# Side-chain replacements in a nanobody against a death-on-curing family toxin

The target was a death-on-curing family toxin from an alphaproteobacterial type II toxin-antitoxin system.

Target sequence: MGKRHYRVTWPDALRGHEEALRDGAASGILNENSVRSALARPYHGYHRFIHEKAAALVHGVATNHGFADGNKRTSLYLVELLLQRSGYELVEDDMAVADTIVAVAAGDIDYEALAQWFRERVVRAEGV

Starting nanobody sequence: QVQLVESGGGMVQPGGSLRLSCAASIFFFLYRYMSWVRRAPGKGPEWVSVITSKEDKTSYADSVEGRFTISRDNAKNTLYLQMNSLKPEDTALYYCARAMFDDGKLFFLYWGQGTQVTVSS

Co-folded model of the target and the binder:
Amino acid sequence: MGKRHYRVTWPDALRGHEEALRDGAASGILNENSVRSALARPYHGYHRFIHEKAAALVHGVATNHGFADGNKRTSLYLVELLLQRSGYELVEDDMAVADTIVAVAAGDIDYEALAQWFRERVVRAEGV
Amino acid sequence: QVQLVESGGGMVQPGGSLRLSCAASIFFFLYRYMSWVRRAPGKGPEWVSVITSKEDKTSYADSVEGRFTISRDNAKNTLYLQMNSLKPEDTALYYCARAMFDDGKLFFLYWGQGTQVTVSS
């Protein structure tokens, strides 16, 4: 059985954005190419491990300003989809998860630090 | 896929009680903060209550504190809202939602379709 990592899609990103809009986020795509680039980034060759893909995805989406609003919430939706469909679980309380995503978007956490943060908290779901 | 399905709404007289349930099929429910949100006719969403992943902390809007109780069953991936001493102003569509804090504000990441609560004489 292959343990290939799920490939997040453009429709997934749009669905995540729609969920973010339900509580009043401003609608719109400011730069479709930026969003598509962020979605592709985890699957370039040097992101071999799931924690690296998760970090590339979150950092890309949360900082790319591709949506008018809701980029942080969309990044969380997408990384949880990536992890779950790839057979993994993020083991961390929601307050700490939210604080980390906010810090990434603010530029306080770079890709390397975020990858380590995921490495410490991402486990295979089947044993949980 | 994320799915939240609320149930248990209905019509009651003032002073009555209802218990809402939310069947959650969300990523890693055990680690998620969950919330109830309501939307009264002609109004925007109003936060009602939030519960932490381990049930060790709950919080309520002033308008419902003392009357409503949020709870969860992590083995069944189910969120509950016990509503007592209901008032006409509690009439609303009630949603369960996953909460997220962003810049000191509470936002809701995933929503169900809602269950209607109507309190009238």
């Amino acid at each position: 059985m292959g343990k290939r990592h799920y490939r997040v899609t453009w429709p997934d990103a749009l669905r995540g954005h729609e969920e973010a809009l339900r509580d009043g986020a401003a609608s719109g795509i400011l730069n479709e190419n930026s969003v598509r680039s962020a979605l592709a980034r985890p699957y370039h060759g040097y992101h071999r491990f799931i924690h690296e893909k998760a970090a590339a995805l979150v950092h890309g989406v949360a900082t790319n300003h591709g949506f008018a609003d809701g980029n942080k919430r969309t990044s969380l939706y997408l990384v949880e989809l990536l992890l779950q469909r790839s057979g993994y679980e993020l083991v961390e309380d929601d307050m700490a998860v939210a604080d980390t995503i906010v810090a990434v978007a603010a530029g306080d956490i770079d890709y390397e630090a975020l990858a380590q943060w995921f490495r410490e908290r991402v486990v295979r779901a089947e044993g949980v | 896929q994320v799915q939240l399905v609320e149930s248990g709404g209905g019509m009651v007289q003032p002073g009555g009680s209802l218990r809402l349930s939310c069947a959650a099929s969300i990523f890693f429910f055990l680690y998620r903060y969950m919330s109830w949100v309501r939307r009264a006719p002609g109004k925007g969403p109003e936060w009602v209550s939030v519960i932490t992943s381990k049930e060790d902390k709950t919080s309520y809007a002033d308008s419902v504190e003392g009357r409503f109780t949020i709870s969860r069953d992590n083995a069944k991936n189910t969120l509950y809202l016990q509503m007592n001493s209901l008032k006409p102003e509690d009439t609303a569509l009630y949603y369960c939602a996953r909460a997220m804090f962003d810049d000191g504000k509470l936002f809701f990441l995933y929503w169900g379709q809602g269950t209607q609560v109507t309190v009238s004489s």

The site was largely helical. It combined the target's acidic Glu80, Glu89, Asp93 and Asp94 with a nonpolar patch around Leu76, Ala98 and Ile101, bordered by Lys72 and Arg73. The nanobody approached mainly through its CDR1 and CDR3 loops. Numbering is sequential along each chain.

All structures and binding effects described here were computed, not measured. Each trial made two replacements in the working design, the best nanobody so far, and was compared with it.

## Trial 1: Arg32 to Glu, Met100 to Tyr

Changing Arg32 to Glu and Met100 to Tyr had a negative predicted effect. In CDR1, Arg32 had formed salt bridges with target Glu80 and Asp94, while Met100 in CDR3 had covered the nonpolar patch. The variant could not be placed reliably, but a glutamate facing two acids would plausibly be repelled.

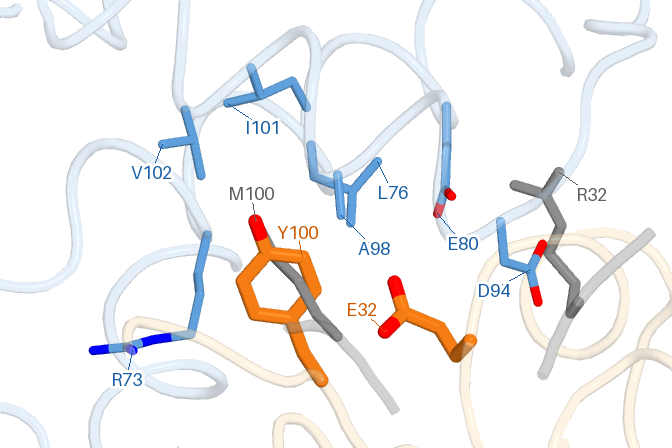
Met100 to Tyr and Arg32 to Glu near target Leu76, Glu80 and Asp94, with old side chains gray, new ones orange and target residues blue. In every panel, a dashed line is a polar contact in that particular model; the text counts only contacts that most of the models share.

## Trial 2: Leu30 to Arg, Leu109 to Phe

With Leu30 changed to Arg and Leu109 to Phe, computed binding went up. Leu30 in CDR1 had lacked a steady partner, whereas arginine formed a salt bridge with target Glu89. In CDR3, Phe109 lay against target Arg73 and Leu76, as leucine had. The new charge pair is a likely explanation, although it was not tested alone. Both replacements were carried forward.

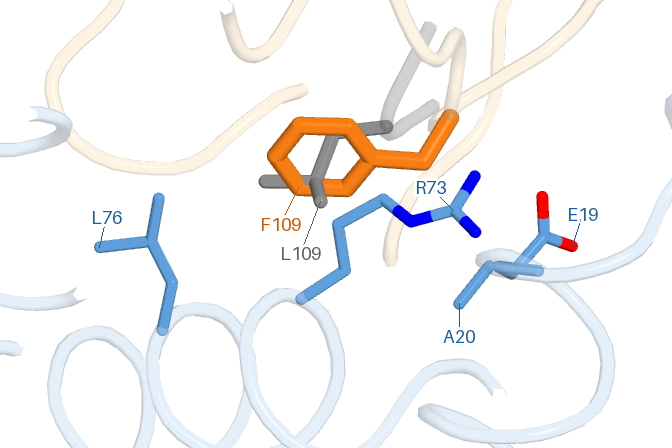
Leu109 to Phe beside target Arg73 and Leu76.

## Trial 3: Phe108 to Val, Tyr110 to Asn

The CDR3 pair Phe108 to Val and Tyr110 to Asn was strongly disfavored by the calculation. The backbone of Phe108 had hydrogen-bonded to target Arg73, and Tyr110 had rested against target Tyr77 while bonding to Glu80. No dependable pose emerged, but asparagine is probably too short to reach both of the tyrosine's partners.

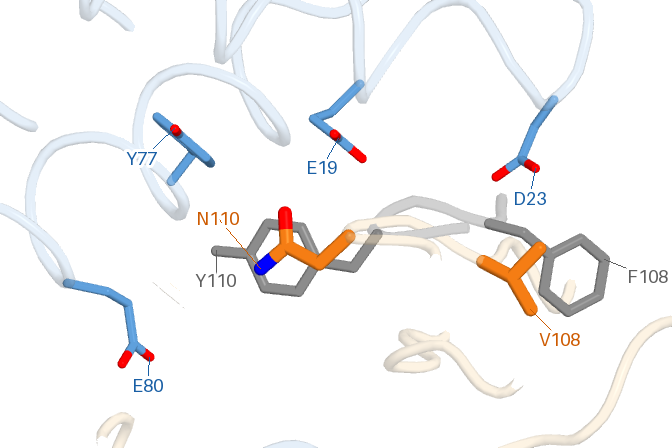
Tyr110 to Asn and Phe108 to Val near target Asp23, Tyr77 and Glu80.

## Trial 4: Arg32 to His, Asp102 to Pro

Arg32 to His, together with Asp102 to Pro, weakened the modelled interaction. Histidine hydrogen-bonded to target Asp94 but reproduced neither of the arginine's salt bridges. In CDR3, proline gave up the aspartate's bridge to target Lys72 and touched Ala98 instead. Losing charge pairs in either loop could account for the result.

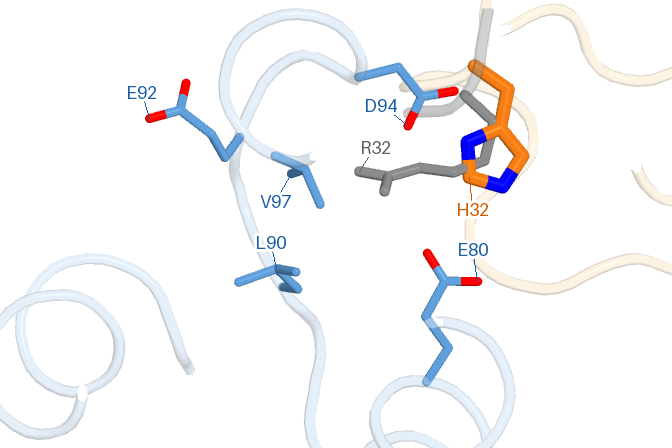
Arg32 to His near target Glu80, Glu92 and Asp94.

## Trial 5: Arg30 to Tyr, Arg32 to Tyr

When Arg30 and Arg32 were both changed to Tyr, computed binding fell sharply. Between them, the arginines had paired with target Glu89, Glu80 and Asp94. The tyrosines' positions were uncertain, but neutral rings cannot supply the positive charge that this acidic surface appears to favor.

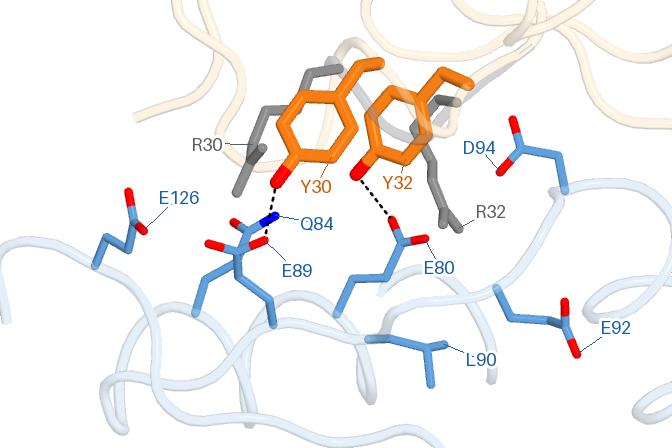
Arg32 to Tyr and Arg30 to Tyr near target Glu80, Glu89 and Asp94.

## Trial 6: Arg98 to Gly, Phe107 to Asn

For Arg98 to Gly with Phe107 to Asn, the predicted effect was strongly negative. From the start of CDR3, Arg98 had bridged target Glu80 and Asp94 and touched Leu76, while Phe107 had leaned on target Arg73. The model gave no trustworthy arrangement. Glycine removes the charged side chain entirely and may also have loosened the loop.

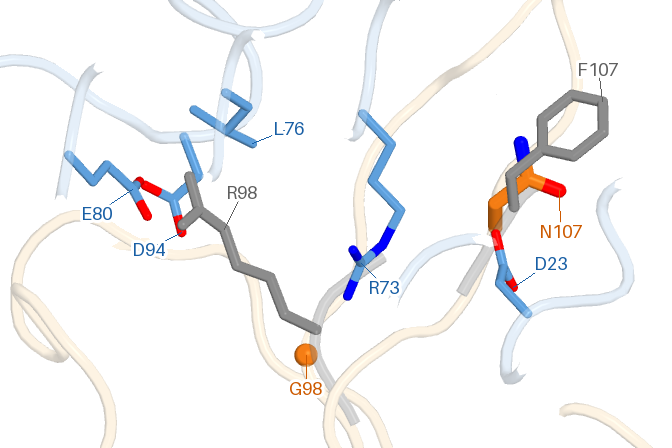
Arg98 to Gly and Phe107 to Asn near target Arg73, Glu80 and Asp94.

## Trial 7: Arg32 to Met, Arg98 to Tyr

Combining Arg32 to Met with Arg98 to Tyr made the modelled interaction much weaker. These arginines had converged on the same two target acids, Glu80 and Asp94. The new contacts could not be assigned, but two neutral side chains presumably left those acids without a countercharge.

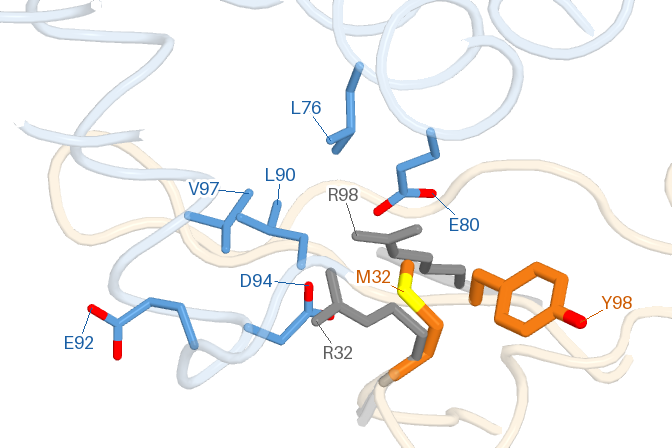
Arg32 to Met and Arg98 to Tyr, overlaid on the working design's pose, near target Glu80 and Asp94.

## Trial 8: Met100 to Glu, Phe108 to Lys

Met100 to Glu and Phe108 to Lys sent computed binding far down. Methionine had nestled against target Lys72, Arg73, Ala98 and Ile101, and Phe108 had bonded to Arg73 through its backbone. Burying a carboxylate on a partly nonpolar surface may be costly, and lysine may be repelled by target Arg73. Without a reliable pose, both ideas remain tentative.

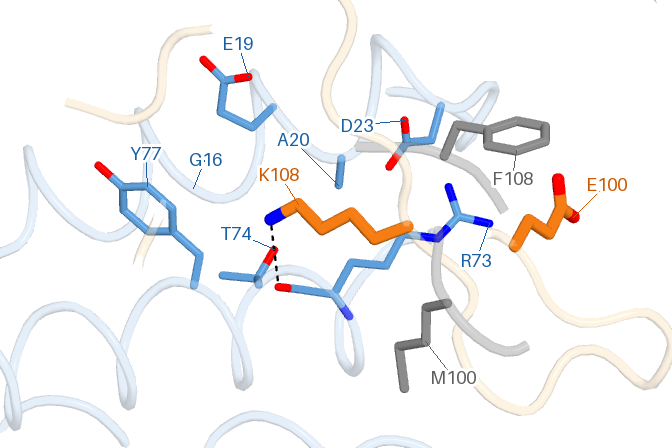
Phe108 to Lys and Met100 to Glu with target Glu19, Asp23 and Arg73.

## Trial 9: Phe27 to Val, Phe109 to Leu

Phe27 to Val, paired with Phe109 to Leu, was disfavored by the calculation. The ring of Phe27 in CDR1 had spanned target Tyr77, Glu80, Leu81 and Gln84, and Phe109 had covered target Arg73 and Leu76. The variant's placement was unclear, though valine would probably cover less of that helix than the ring did.

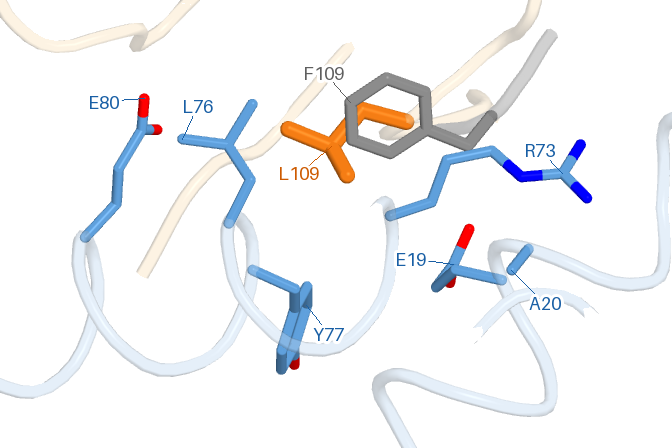
Phe109 to Leu near target Arg73, Leu76 and Tyr77.

## Trial 10: Arg30 to Thr, Phe108 to Leu

After Arg30 to Thr and Phe108 to Leu, the modelled interaction got weaker. Threonine cannot reproduce the salt bridge to target Glu89, which is one plausible cause. Phe108 had contacted target Arg73 through backbone atoms that leucine shares, but the pose was too uncertain to show whether that bond survived.

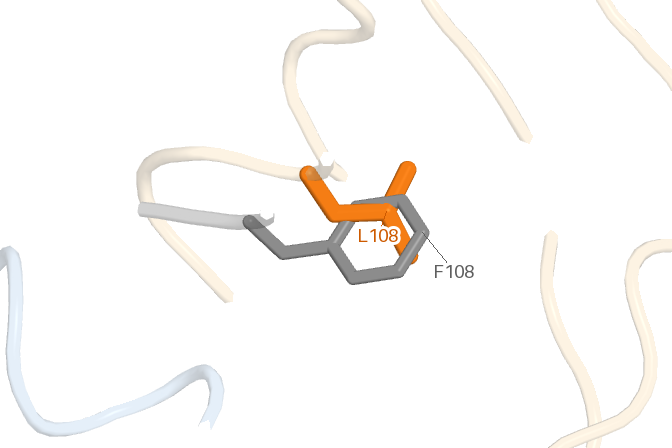
Phe108 to Leu, with no target residue near enough to draw.

## Trial 11: Phe28 to Ser, Met100 to Phe

Changing Phe28 to Ser and Met100 to Phe had a strongly positive predicted effect. Phe28 in CDR1 had lain across target Glu80, Gln84, Tyr88 and Glu89, whereas serine only grazed Glu89 and Leu90. Phe100 kept the methionine's contacts with target Lys72, Arg73 and Ala98, and reached Leu76 and Val102 instead of Ile101.

The ring may fill the nonpolar patch more fully, and serine may relieve crowding in CDR1, but their contributions could not be separated. Both entered the working design.

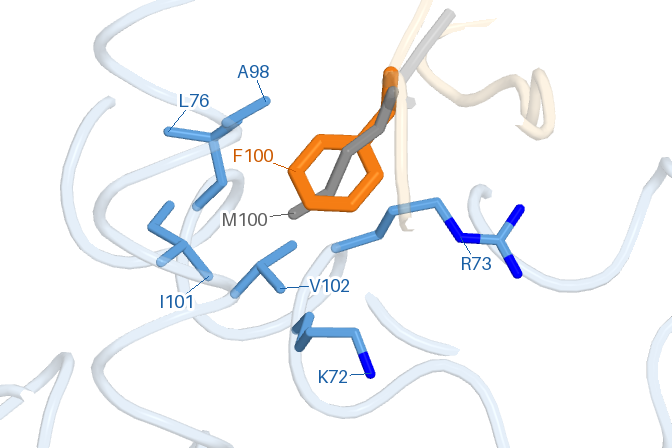
Met100 to Phe among target Lys72, Arg73, Leu76, Ala98 and Val102.

## Trial 12: Asp102 to Gly, Phe108 to Leu

Asp102 to Gly with Phe108 to Leu lowered computed binding. Glycine lost the salt bridge to target Lys72, although the nanobody's Asp103 took up that partner. Leu108 kept a backbone hydrogen bond to target Asp23 but lost the packing there and the bond to Arg73. A more flexible, less closely seated CDR3 may explain the decline.

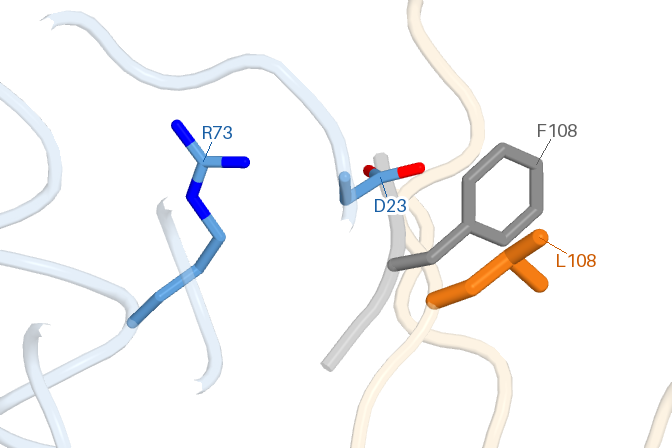
Phe108 to Leu beside target Asp23 and Arg73.

## Trial 13: Phe107 to Ser, Phe109 to Leu

Phe107 to Ser, paired with Phe109 to Leu, was favored by the calculation. Ser107 still touched target Arg73, and Leu109 retained target Arg73 and Leu76 while losing Glu19. Elsewhere, the backbone of nanobody Ser25 gained a hydrogen bond to target Gln84, and Tyr110 lost its bond to target Glu80. These mixed changes do not clearly explain the gain. Both replacements were kept, returning position 109 to its starting residue.

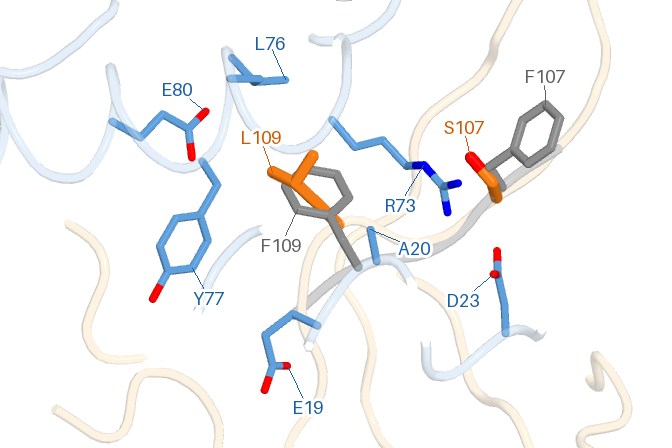
Phe109 to Leu and Phe107 to Ser near target Glu19, Arg73 and Leu76.

## Trial 14: Arg30 to Leu, Arg32 to Ser

With Arg30 changed to Leu and Arg32 to Ser, the predicted effect was negative. Leucine found no lasting contact in place of the bridge to target Glu89. Serine merely brushed target Asp94, losing both salt bridges and the hydrogen bonds to the target backbone at Leu90 and Glu92. Arginine's reach and charge both seem useful here.

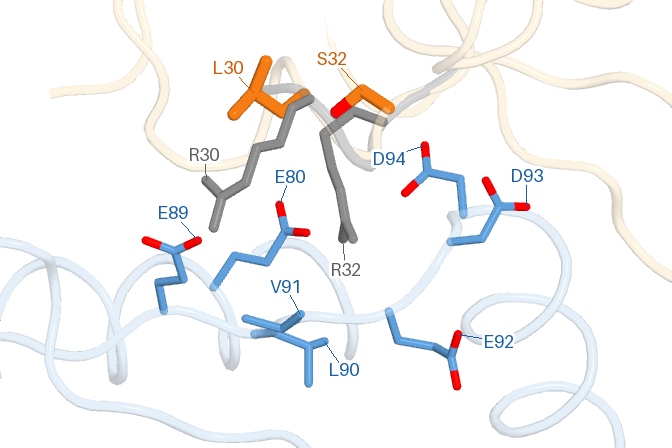
Arg32 to Ser and Arg30 to Leu near target Glu80, Glu89 and Asp94.

## Trial 15: Arg30 to Ile, Arg98 to Lys

Arg30 to Ile and Arg98 to Lys left the modelled interaction weaker. Isoleucine did not engage target Glu89, and lysine paired with target Asp94 but no longer with Glu80. Although either loss could be responsible, arginine's broad guanidinium group appears better able than a single amine to span two acids.

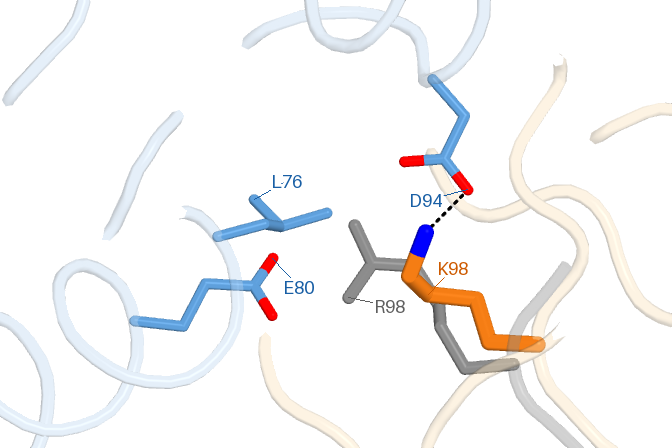
Arg98 to Lys near target Leu76, Glu80 and Asp94.

## Trial 16: Ile26 to Gln, Arg98 to Asn

Under Ile26 to Gln and Arg98 to Asn, computed binding dropped steeply. Ile26 in CDR1 had only skimmed target Gln84, whereas Arg98 had held target Glu80 and Asp94. No convincing complex was obtained, but the short, neutral asparagine seems the likelier cause.

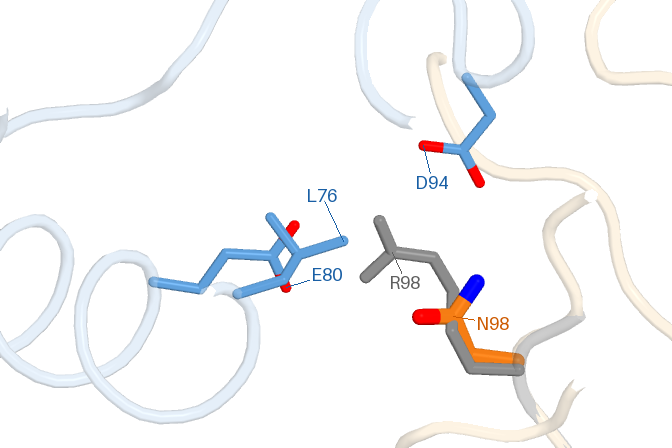
Arg98 to Asn, overlaid on the working design's pose, near target Glu80 and Asp94.

## Trial 17: Ile26 to Tyr, Asp102 to Leu

The combination of Ile26 to Tyr and Asp102 to Leu was heavily disfavored by the calculation. Tyr26 touched target Val128 and bonded through its backbone to Gln84, but neighboring Phe27 lost its packing against target Gln84 and Ala125. Leu102 lay against target Lys72 and Arg73 without the former salt bridge. The added contacts apparently did not make up for those lost.

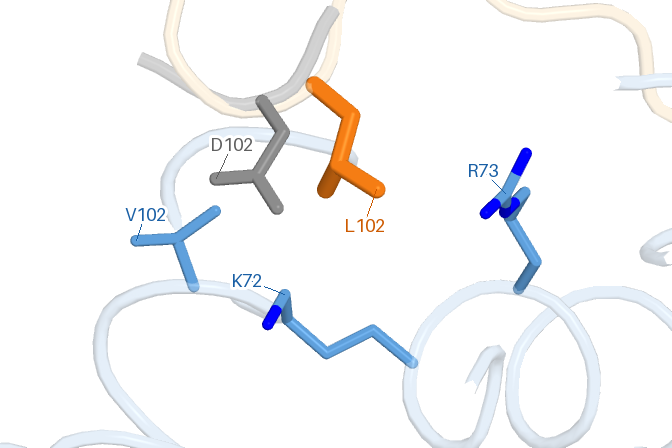
Asp102 to Leu beside target Lys72, Arg73 and Val102.

## Trial 18: Phe100 to Leu, Phe101 to Leu

When Phe100 and Phe101 were both changed to Leu, computed binding went down. Leu100 retained target Leu76 and Ala98 but no longer reached Lys72, Arg73 or Ile101. Leu101 still met target Met95, so reduced coverage at position 100 is the more evident explanation.

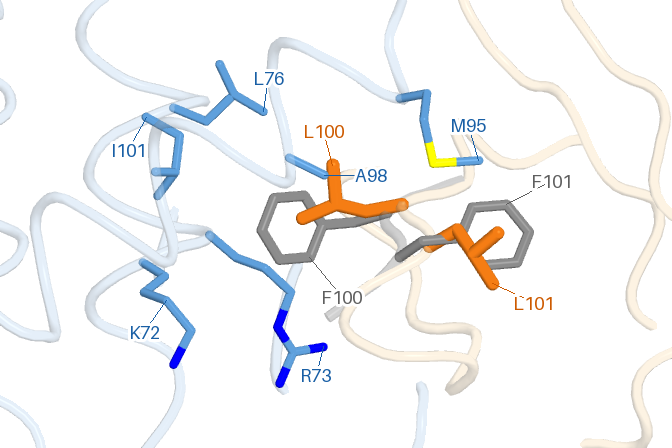
Phe100 to Leu and Phe101 to Leu near target Leu76, Met95, Ala98 and Ile101.

## The final design

The best design came from trial 13, and its predicted binding was far stronger than that of the starting nanobody. It carried Phe28 to Ser, Leu30 to Arg, Met100 to Phe and Phe107 to Ser, and its interface was modelled with confidence.

Final sequence: QVQLVESGGGMVQPGGSLRLSCAASIFSFRYRYMSWVRRAPGKGPEWVSVITSKEDKTSYADSVEGRFTISRDNAKNTLYLQMNSLKPEDTALYYCARAFFDDGKLSFLYWGQGTQVTVSS

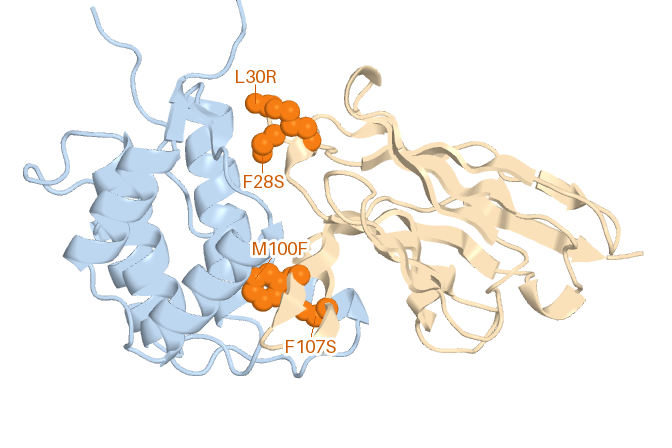
The final complex, with the target pale blue, the nanobody pale orange and side chains that differ from the start as orange spheres.

## What this target wants from a binder

The predictions favor arginines at nanobody positions 32 and 98, sharing target Glu80 and Asp94, and another at 30 facing target Glu89. They also favor phenylalanine at 100 over the nonpolar patch and aspartate at 102 beside target Lys72. The nanobody's Phe27 and Tyr110 appear worth keeping, while its positions 28 and 107 accommodated serine and 109 accepted leucine or phenylalanine. Because replacements came in pairs, these individual preferences are inferences.

The calculations argue against neutralizing or reversing the paired charges, even when new packing appears, and against assuming that lysine can stand in for Arg98. Variants with a smaller or charged residue at position 100 were also disfavored. Overall, the predictions favor long, positive side chains on the acidic surface and a nonpolar ring on the adjoining patch.